The target was the RapZ C-terminal domain-containing protein from Gammaproteobacteria.

Target sequence: MTLTVESFGFKGGVPLDADIVFDVRCLPNPYWDPRLRSATGREPSIVAFLEQYPLVGEMLDDIIGWMERWLPAYRSSHRSYLTVAIGCTGGQHRSVYLAERLAHHLAQQQPDVRLRHRELGIHTPVSPSPQEAQGKPECKEP

Starting minibinder: SNLAEQMSRILDLVVDAEDPDKAAEEAQEIIEEMLRENTKEELRAMIEIKKAEYEEKYKDNKFILAQLQVMFNVLYARVDAL

Predicted complex (target, then binder):
Amino acid sequence: MTLTVESFGFKGGVPLDADIVFDVRCLPNPYWDPRLRSATGREPSIVAFLEQYPLVGEMLDDIIGWMERWLPAYRSSHRSYLTVAIGCTGGQHRSVYLAERLAHHLAQQQPDVRLRHRELGIHTPVSPSPQEAQGKPECKEP
Amino acid sequence: SNLAEQMSRILDLVVDAEDPDKAAEEAQEIIEEMLRENTKEELRAMIEIKKAEYEEKYKDNKFILAQLQVMFNVLYARVDAL
Repeated sequence: MTLTVESFGFKGGVPLDADIVFDVRCLPNPYWDPRLRSATGREPSIVAFLEQYPLVGEMLDDIIGWMERWLPAYRSSHRSYLTVAIGCTGGQHRSVYLAERLAHHLAQQQPDVRLRHRELGIHTPVSPSPQEAQGKPECKEP
Repeated sequence: SNLAEQMSRILDLVVDAEDPDKAAEEAQEIIEEMLRENTKEELRAMIEIKKAEYEEKYKDNKFILAQLQVMFNVLYARVDAL
């Protein structure tokens, strides 16, 4: 099963291929700060902005938890494709940030994860990070 | 005062966000006007008054409080840069 994690802006409409949609417009909006408007949710300035608000982390944890609970059911249904879409107003900041983290998290657990940022024109496979790969145990040495 | 009304308008735009991005653009225009018309000291004093007012009014809504905090941070940063 190919899992696509997609970011989008509601201004451009909900993607027609989305099977699951998370609306994250309730999260703190970087657009109130004019200095942040030209950046994207991949850039350090936007990451730093969003990570200062506990609600952003809470939303991410809830989305991860929901996906981890229900992905086995979707895989068991013999689907070829599943698309989870995360939307904010413009598709530049909040949705991009969350889609990055969700995609990289799920790629540690399963193969064939793709990341798409619709408003940024990005569509790429996601591989486990070398620093976060499953072969790096959590156990500390004595 | 005009400053009090302008600041209330900005904060009401945050709370009543039918189109948050258009609201943010309108708020930016009002902020630029306030910065031209008032001293740093007047602006800081009004931010403190309005912060206390709006945090009490919305004390039971953590989602509105989080959006308001974004705007208070913008206002402090703009005033501090004067």

However plausible they may sound, all the structures and binding effects here were computed, not measured.

## Step 1: Positions 25 and 70

We begin with two swaps in the binder, E to Q at position 25 and V to S at position 70. E25 had hydrogen-bonded to the target's Y31, while V70 sat against its P28, W32, F49 and Y53. The variant was a far poorer predicted binder, so the starting design remained the template, the best design so far. No reliable complex emerged. A small, polar serine probably suited that nonpolar cluster badly, though either swap could have been responsible.

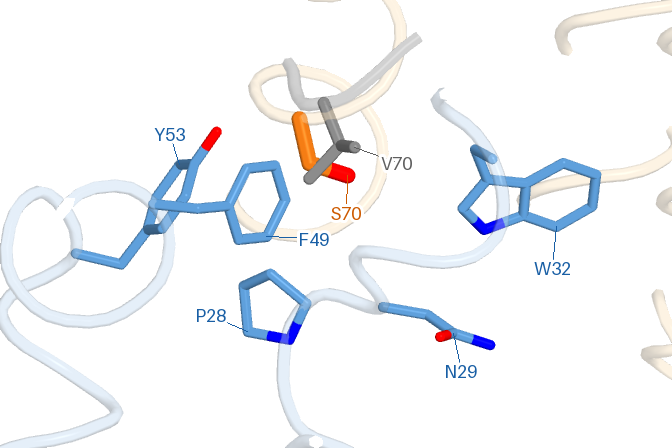
V to S at binder position 70, with the old side chain gray, the new one orange, and target P28, W32, F49 and Y53 blue. Here and below, any dashes link polar atoms that lie close in one sampled model; the text counts only contacts that most of the models share.

## Step 2: Positions 21 and 69

Next came D to Q at position 21 and Q to E at position 69. D21 had touched target Y31 and formed a salt bridge with K11; Q69 had rested on target Y53. Together the swaps were expected to enhance affinity, and both entered the template. Q21 hydrogen-bonded to K11, kept Y31 and also reached target T89, while E69 stayed on Y53. Glutamine's extra length may have compensated for the lost charge pair.

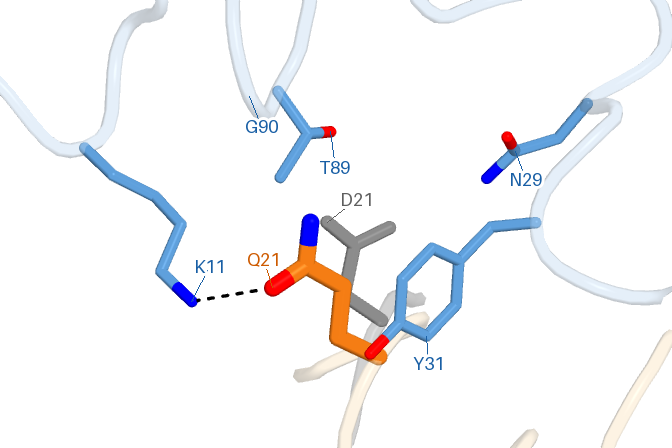
D to Q at binder position 21, near target K11, Y31 and T89.

## Step 3: Positions 25 and 67

This step changed E to T at position 25 and Q to F at position 67. E25 had bonded to target Y31. Q67, on helix 4, had lain against target P28 and hydrogen-bonded to the backbone of L27 and N29. Predicted affinity fell sharply, and the template stood.

T25 found no lasting partner. F67 touched target C26, L27 and P28, but its ring could not replace those hydrogen bonds, a likely cost. The binder also lost Q28's bond to target R37 and V70's contact with target W32.

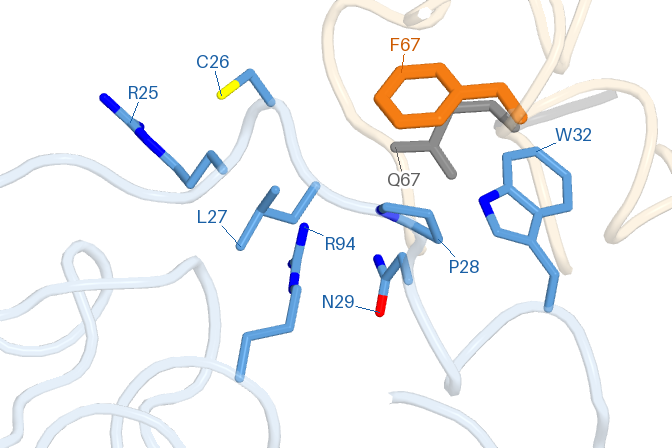
Q to F at binder position 67, beside target C26, L27, P28 and N29.

## Step 4: Positions 21, 24 and 67

Three swaps came together: Q to N at position 21, A to W at position 24 and Q to Y at position 67. On the target, Q21 had bonded to K11, A24 had nestled against Y31 and W32, and Q67 had held the loop backbone. The result, a much poorer predicted binder, was set aside. Its placement was uncertain, but two large rings may have crowded a close-fitting surface.

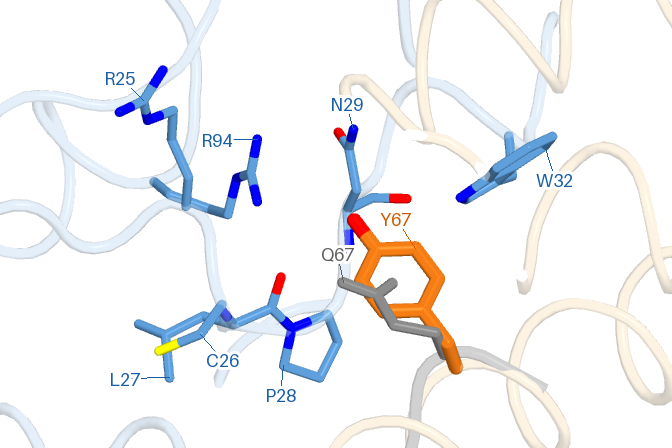
Q to Y at binder position 67, laid onto the template's pose near target L27, P28 and N29.

## Step 5: Positions 13 and 69

Here the swaps were L to V at position 13 and E to F at position 69. L13 had only grazed target W32, and E69 had leaned on target Y53. The pair was expected to reduce affinity and was not kept. V13 and binder A17 now met W32, but F69 scarcely reached Y53, and binder Q28 left target P34. Offering one aromatic ring to another apparently did not ensure good packing.

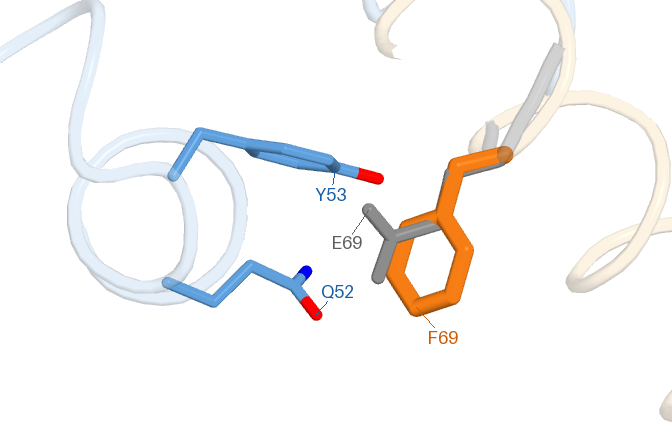
E to F at binder position 69, with target Q52 and Y53.

## Step 6: Positions 14 and 62

The binder then received V to L at position 14 and K to W at position 62. V14 had touched target W32; K62 had lain along target L55 and paired with E58. A large drop in predicted affinity left the template unchanged. The model offered no dependable arrangement. Tryptophan could not have kept the salt bridge, and the longer leucine may have crowded W32.

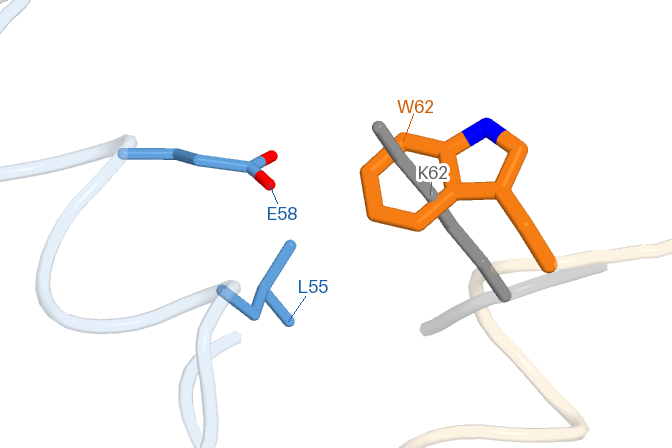
K to W at binder position 62, next to target L55 and E58.

## Step 7: Positions 67 and 73

Now consider Q to V at position 67 with N to V at position 73. Q67 had bonded to the backbone of target L27 and N29, whereas N73 only brushed target Q52 and Y53. This was a far poorer predicted binder, and it was dropped. With no trustworthy structure, suspicion fell mainly on position 67, where valine lacked both glutamine's reach and its amide.

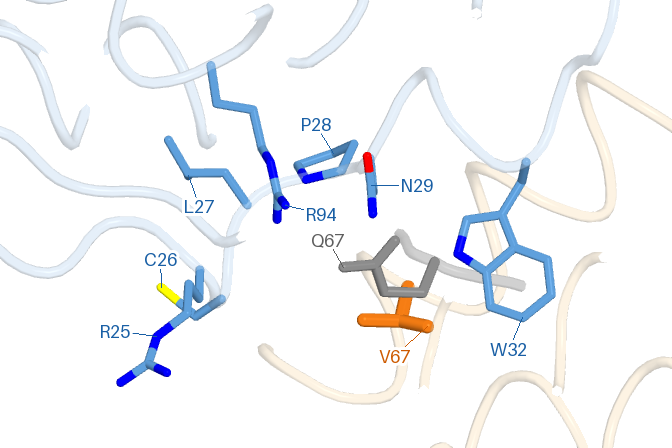
Q to V at binder position 67, facing target L27, P28 and N29.

## Step 8: Positions 21, 70 and 73

This step combined Q to V at position 21, V to W at position 70 and N to E at position 73. Q21 had bonded to target K11, V70 had occupied the target's aromatic cluster, and N73 had skimmed its Q52 and Y53. The trio was expected to reduce affinity greatly, so the template stayed. No clear binding mode appeared. Tryptophan was perhaps too large for valine's niche, and V21 could not hydrogen-bond to K11.

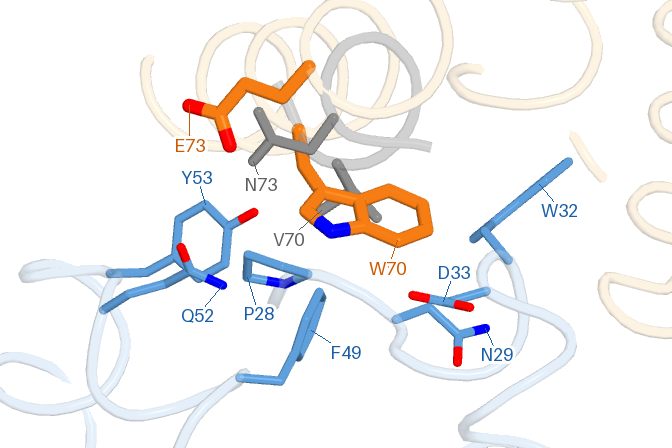
V to W at binder position 70 and N to E at position 73, among target P28, W32, F49, Q52 and Y53.

## Step 9: Positions 27 and 71

Two side chains shrank, A to G at position 27 and M to V at position 71. A27 had lightly touched target W32, and M71 had pressed against it. The variant proved a poorer predicted binder and went no further.

Both new residues kept similar contacts. Elsewhere in the binder, I10 gained W32 and Q67 bonded to the backbone of target C26, but A23 and V70 lost W32. The packing around that ring may have loosened, and glycine and valine both favor helices less than the residues they replaced.

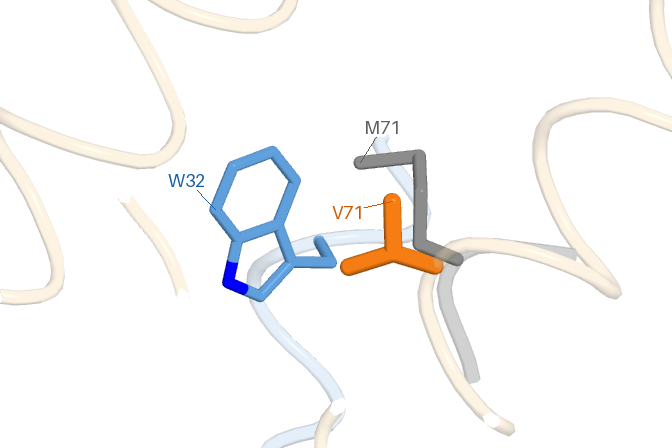
M to V at binder position 71, beside target W32.

## Step 10: Positions 21, 67 and 69

The swaps were Q to T at position 21, Q to V at position 67 and E to R at position 69. The old residues had engaged the target's K11, loop backbone and Y53, respectively. Predicted affinity was much reduced, and none was adopted. The complex was too uncertain to read, but shortening both glutamines plausibly removed hydrogen bonds at separate sites.

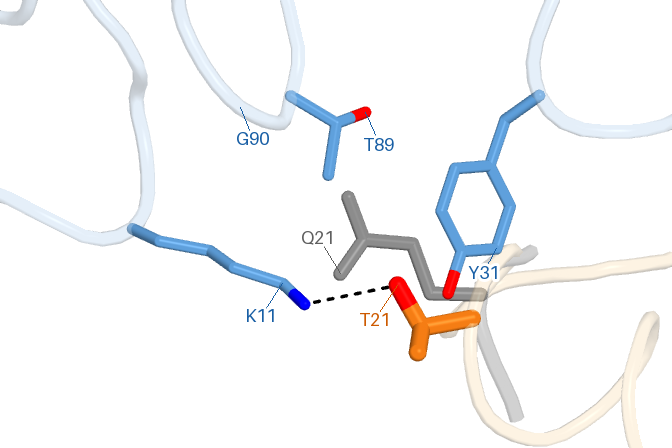
Q to T at binder position 21, near target K11, Y31 and T89.

## Step 11: Positions 24 and 74

Here we had A to V at position 24 and V to R at position 74. A24 had fitted against target Y31 and W32, and V74 against target D33. Compared with the template, which was retained, this was a far poorer predicted binder. Arginine might have seemed a natural partner for D33, yet no convincing complex formed. Extra bulk at either position could have held the helices off the surface.

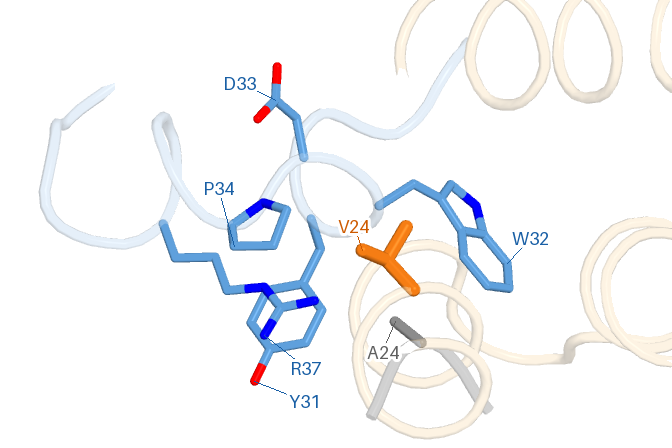
A to V at binder position 24, laid onto the template's pose near target Y31 and W32.

## Step 12: Positions 28 and 78

This step paired Q to D at position 28 with R to F at position 78. Q28 had touched target P34 and hydrogen-bonded to R37; R78 had no consistent partner. The variant was a better predicted binder and became the template.

D28 formed a salt bridge with R37, while F78 settled against target P34 and R35. The binder had thus gained a charge pair and still covered the proline. Shedding a positive charge near the target's arginines may also have helped, though neither swap was tested alone.

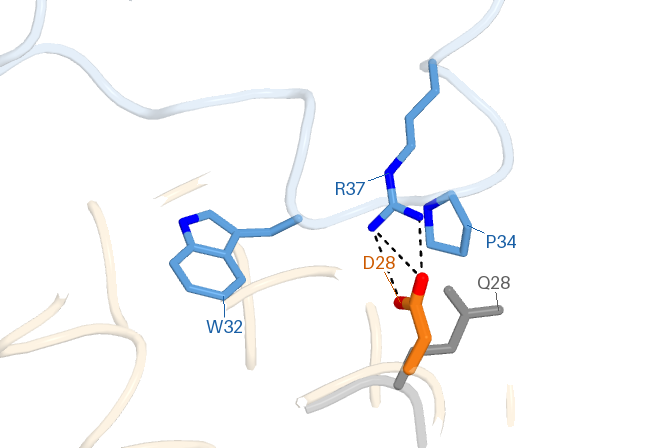
Q to D at binder position 28, with target W32, P34 and R37.

## Step 13: Positions 67 and 70

Next were Q to V at position 67 and V to H at position 70. Both old residues had touched target P28, with Q67 also bonding to the neighboring backbone and V70 meeting W32, F49 and Y53. The swaps were expected to reduce affinity severely and were discarded. No credible docking resulted, probably because the backbone bonds were gone and a larger, polar ring had replaced a compact hydrophobe.

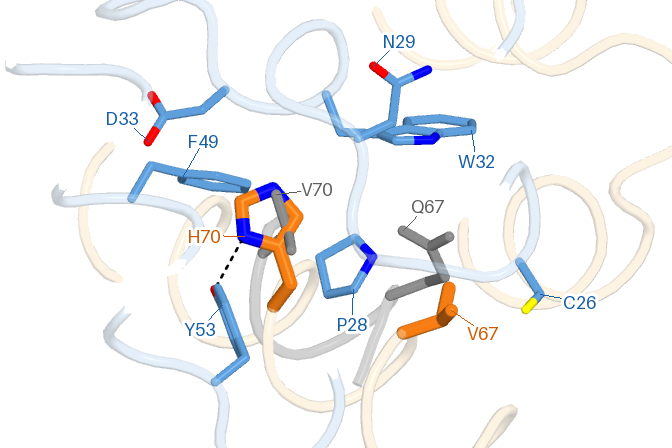
V to H at binder position 70 and Q to V at position 67, near target P28, N29, W32, F49 and Y53.

## Step 14: Positions 15, 62 and 77

This variant carried V to A at position 15, K to R at position 62 and A to S at position 77. V15 had made no regular contact, K62 had touched target L55 and paired with E58, and A77 had just reached target R35. Enhanced affinity was expected, and all three joined the template.

R62 kept the salt bridge but left L55, S77 hydrogen-bonded to R35, and binder A66 came onto target P28. A15 remained off the interface. The added hydrogen bond and packing were plausible sources of the gain.

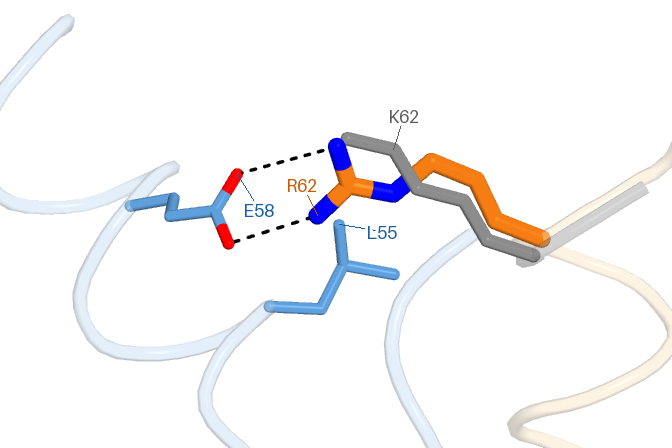
K to R at binder position 62, alongside target L55 and E58.

## Step 15: Positions 2 and 46

Then came N to R at position 2 and M to E at position 46, on helices 1 and 3. Neither old residue had stayed in touch with the target. Predicted affinity was essentially unchanged, so the template was kept. The new residues found no partners either, which probably explained why their charges mattered so little.

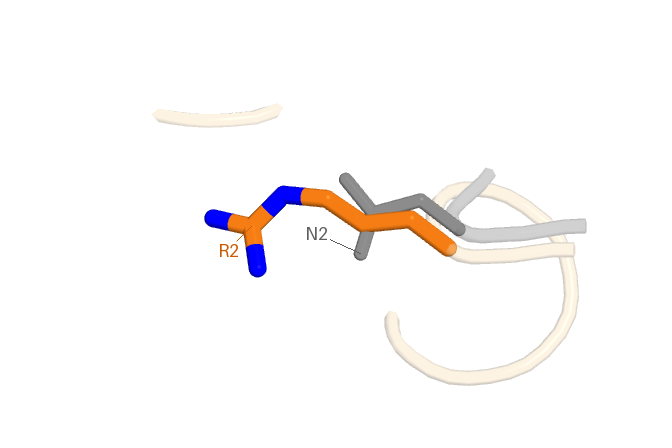
N to R at binder position 2, with no target residue close enough to draw.

## Step 16: Positions 17, 24 and 66

Three alanines were replaced: A to T at position 17, A to L at position 24 and A to L at position 66. On the target, A17 had touched W32, A24 both Y31 and W32, and A66 had met P28. The outcome was a much poorer predicted binder, and the template held.

L24 added target R37, L66 added target L55, and binder P20 reached W32. However, T17 lost W32, and binder E25 lost its bond to target Y31. The larger side chains may have made their new contacts by disturbing a closer fit.

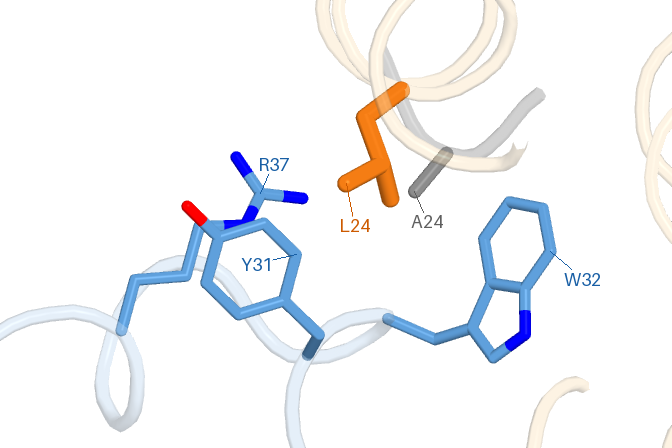
A to L at binder position 24, against target Y31, W32 and R37.

## What the target asked for

The best design was the template from step 14, a far better predicted binder than the start, with a confidently modelled interface. It carried the swaps from steps 2, 12 and 14.

Final sequence: SNLAEQMSRILDLVADAEDPQKAAEEADEIIEEMLRENTKEELRAMIEIKKAEYEEKYKDNRFILAQLEVMFNVLYSFVDAL

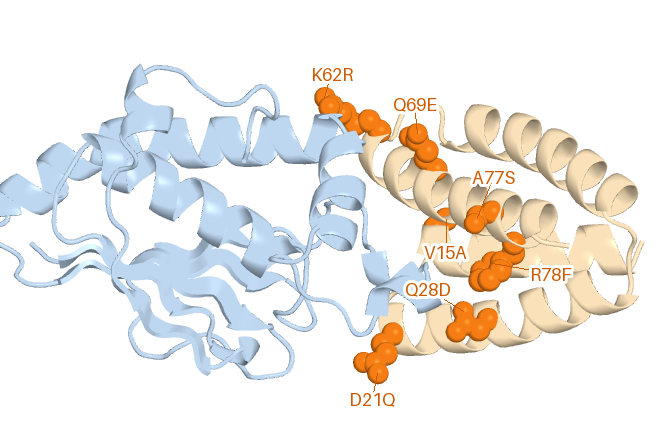
The final complex, with the target pale blue, the binder pale orange and the side chains that differ from the start as orange spheres.

The predictions favored a snug, nonpolar fit around the target's W32, supplied by binder V14, A17, A23, A24, V70 and M71. They favored alanine at position 24 and valine at position 70, where the side chain also met target P28, F49 and Y53. Beside these, binder Q67 offered a long amide to the backbone of target L27 and N29. Every variant that altered position 24, 67 or 70 was a far poorer predicted binder, although each carried other swaps too.

Around that core, the favored design matched the target's polar groups: Q21 for K11, E25 for Y31, D28 for R37, R62 for E58, N73 for Y53 and S77 for R35. Binder F78 covered target P34, and E69 rested on Y53. The predictions argued against enlarging the small residues at the center, against making position 70 polar, and against trading hydrogen bonds or salt bridges for hydrophobic bulk alone.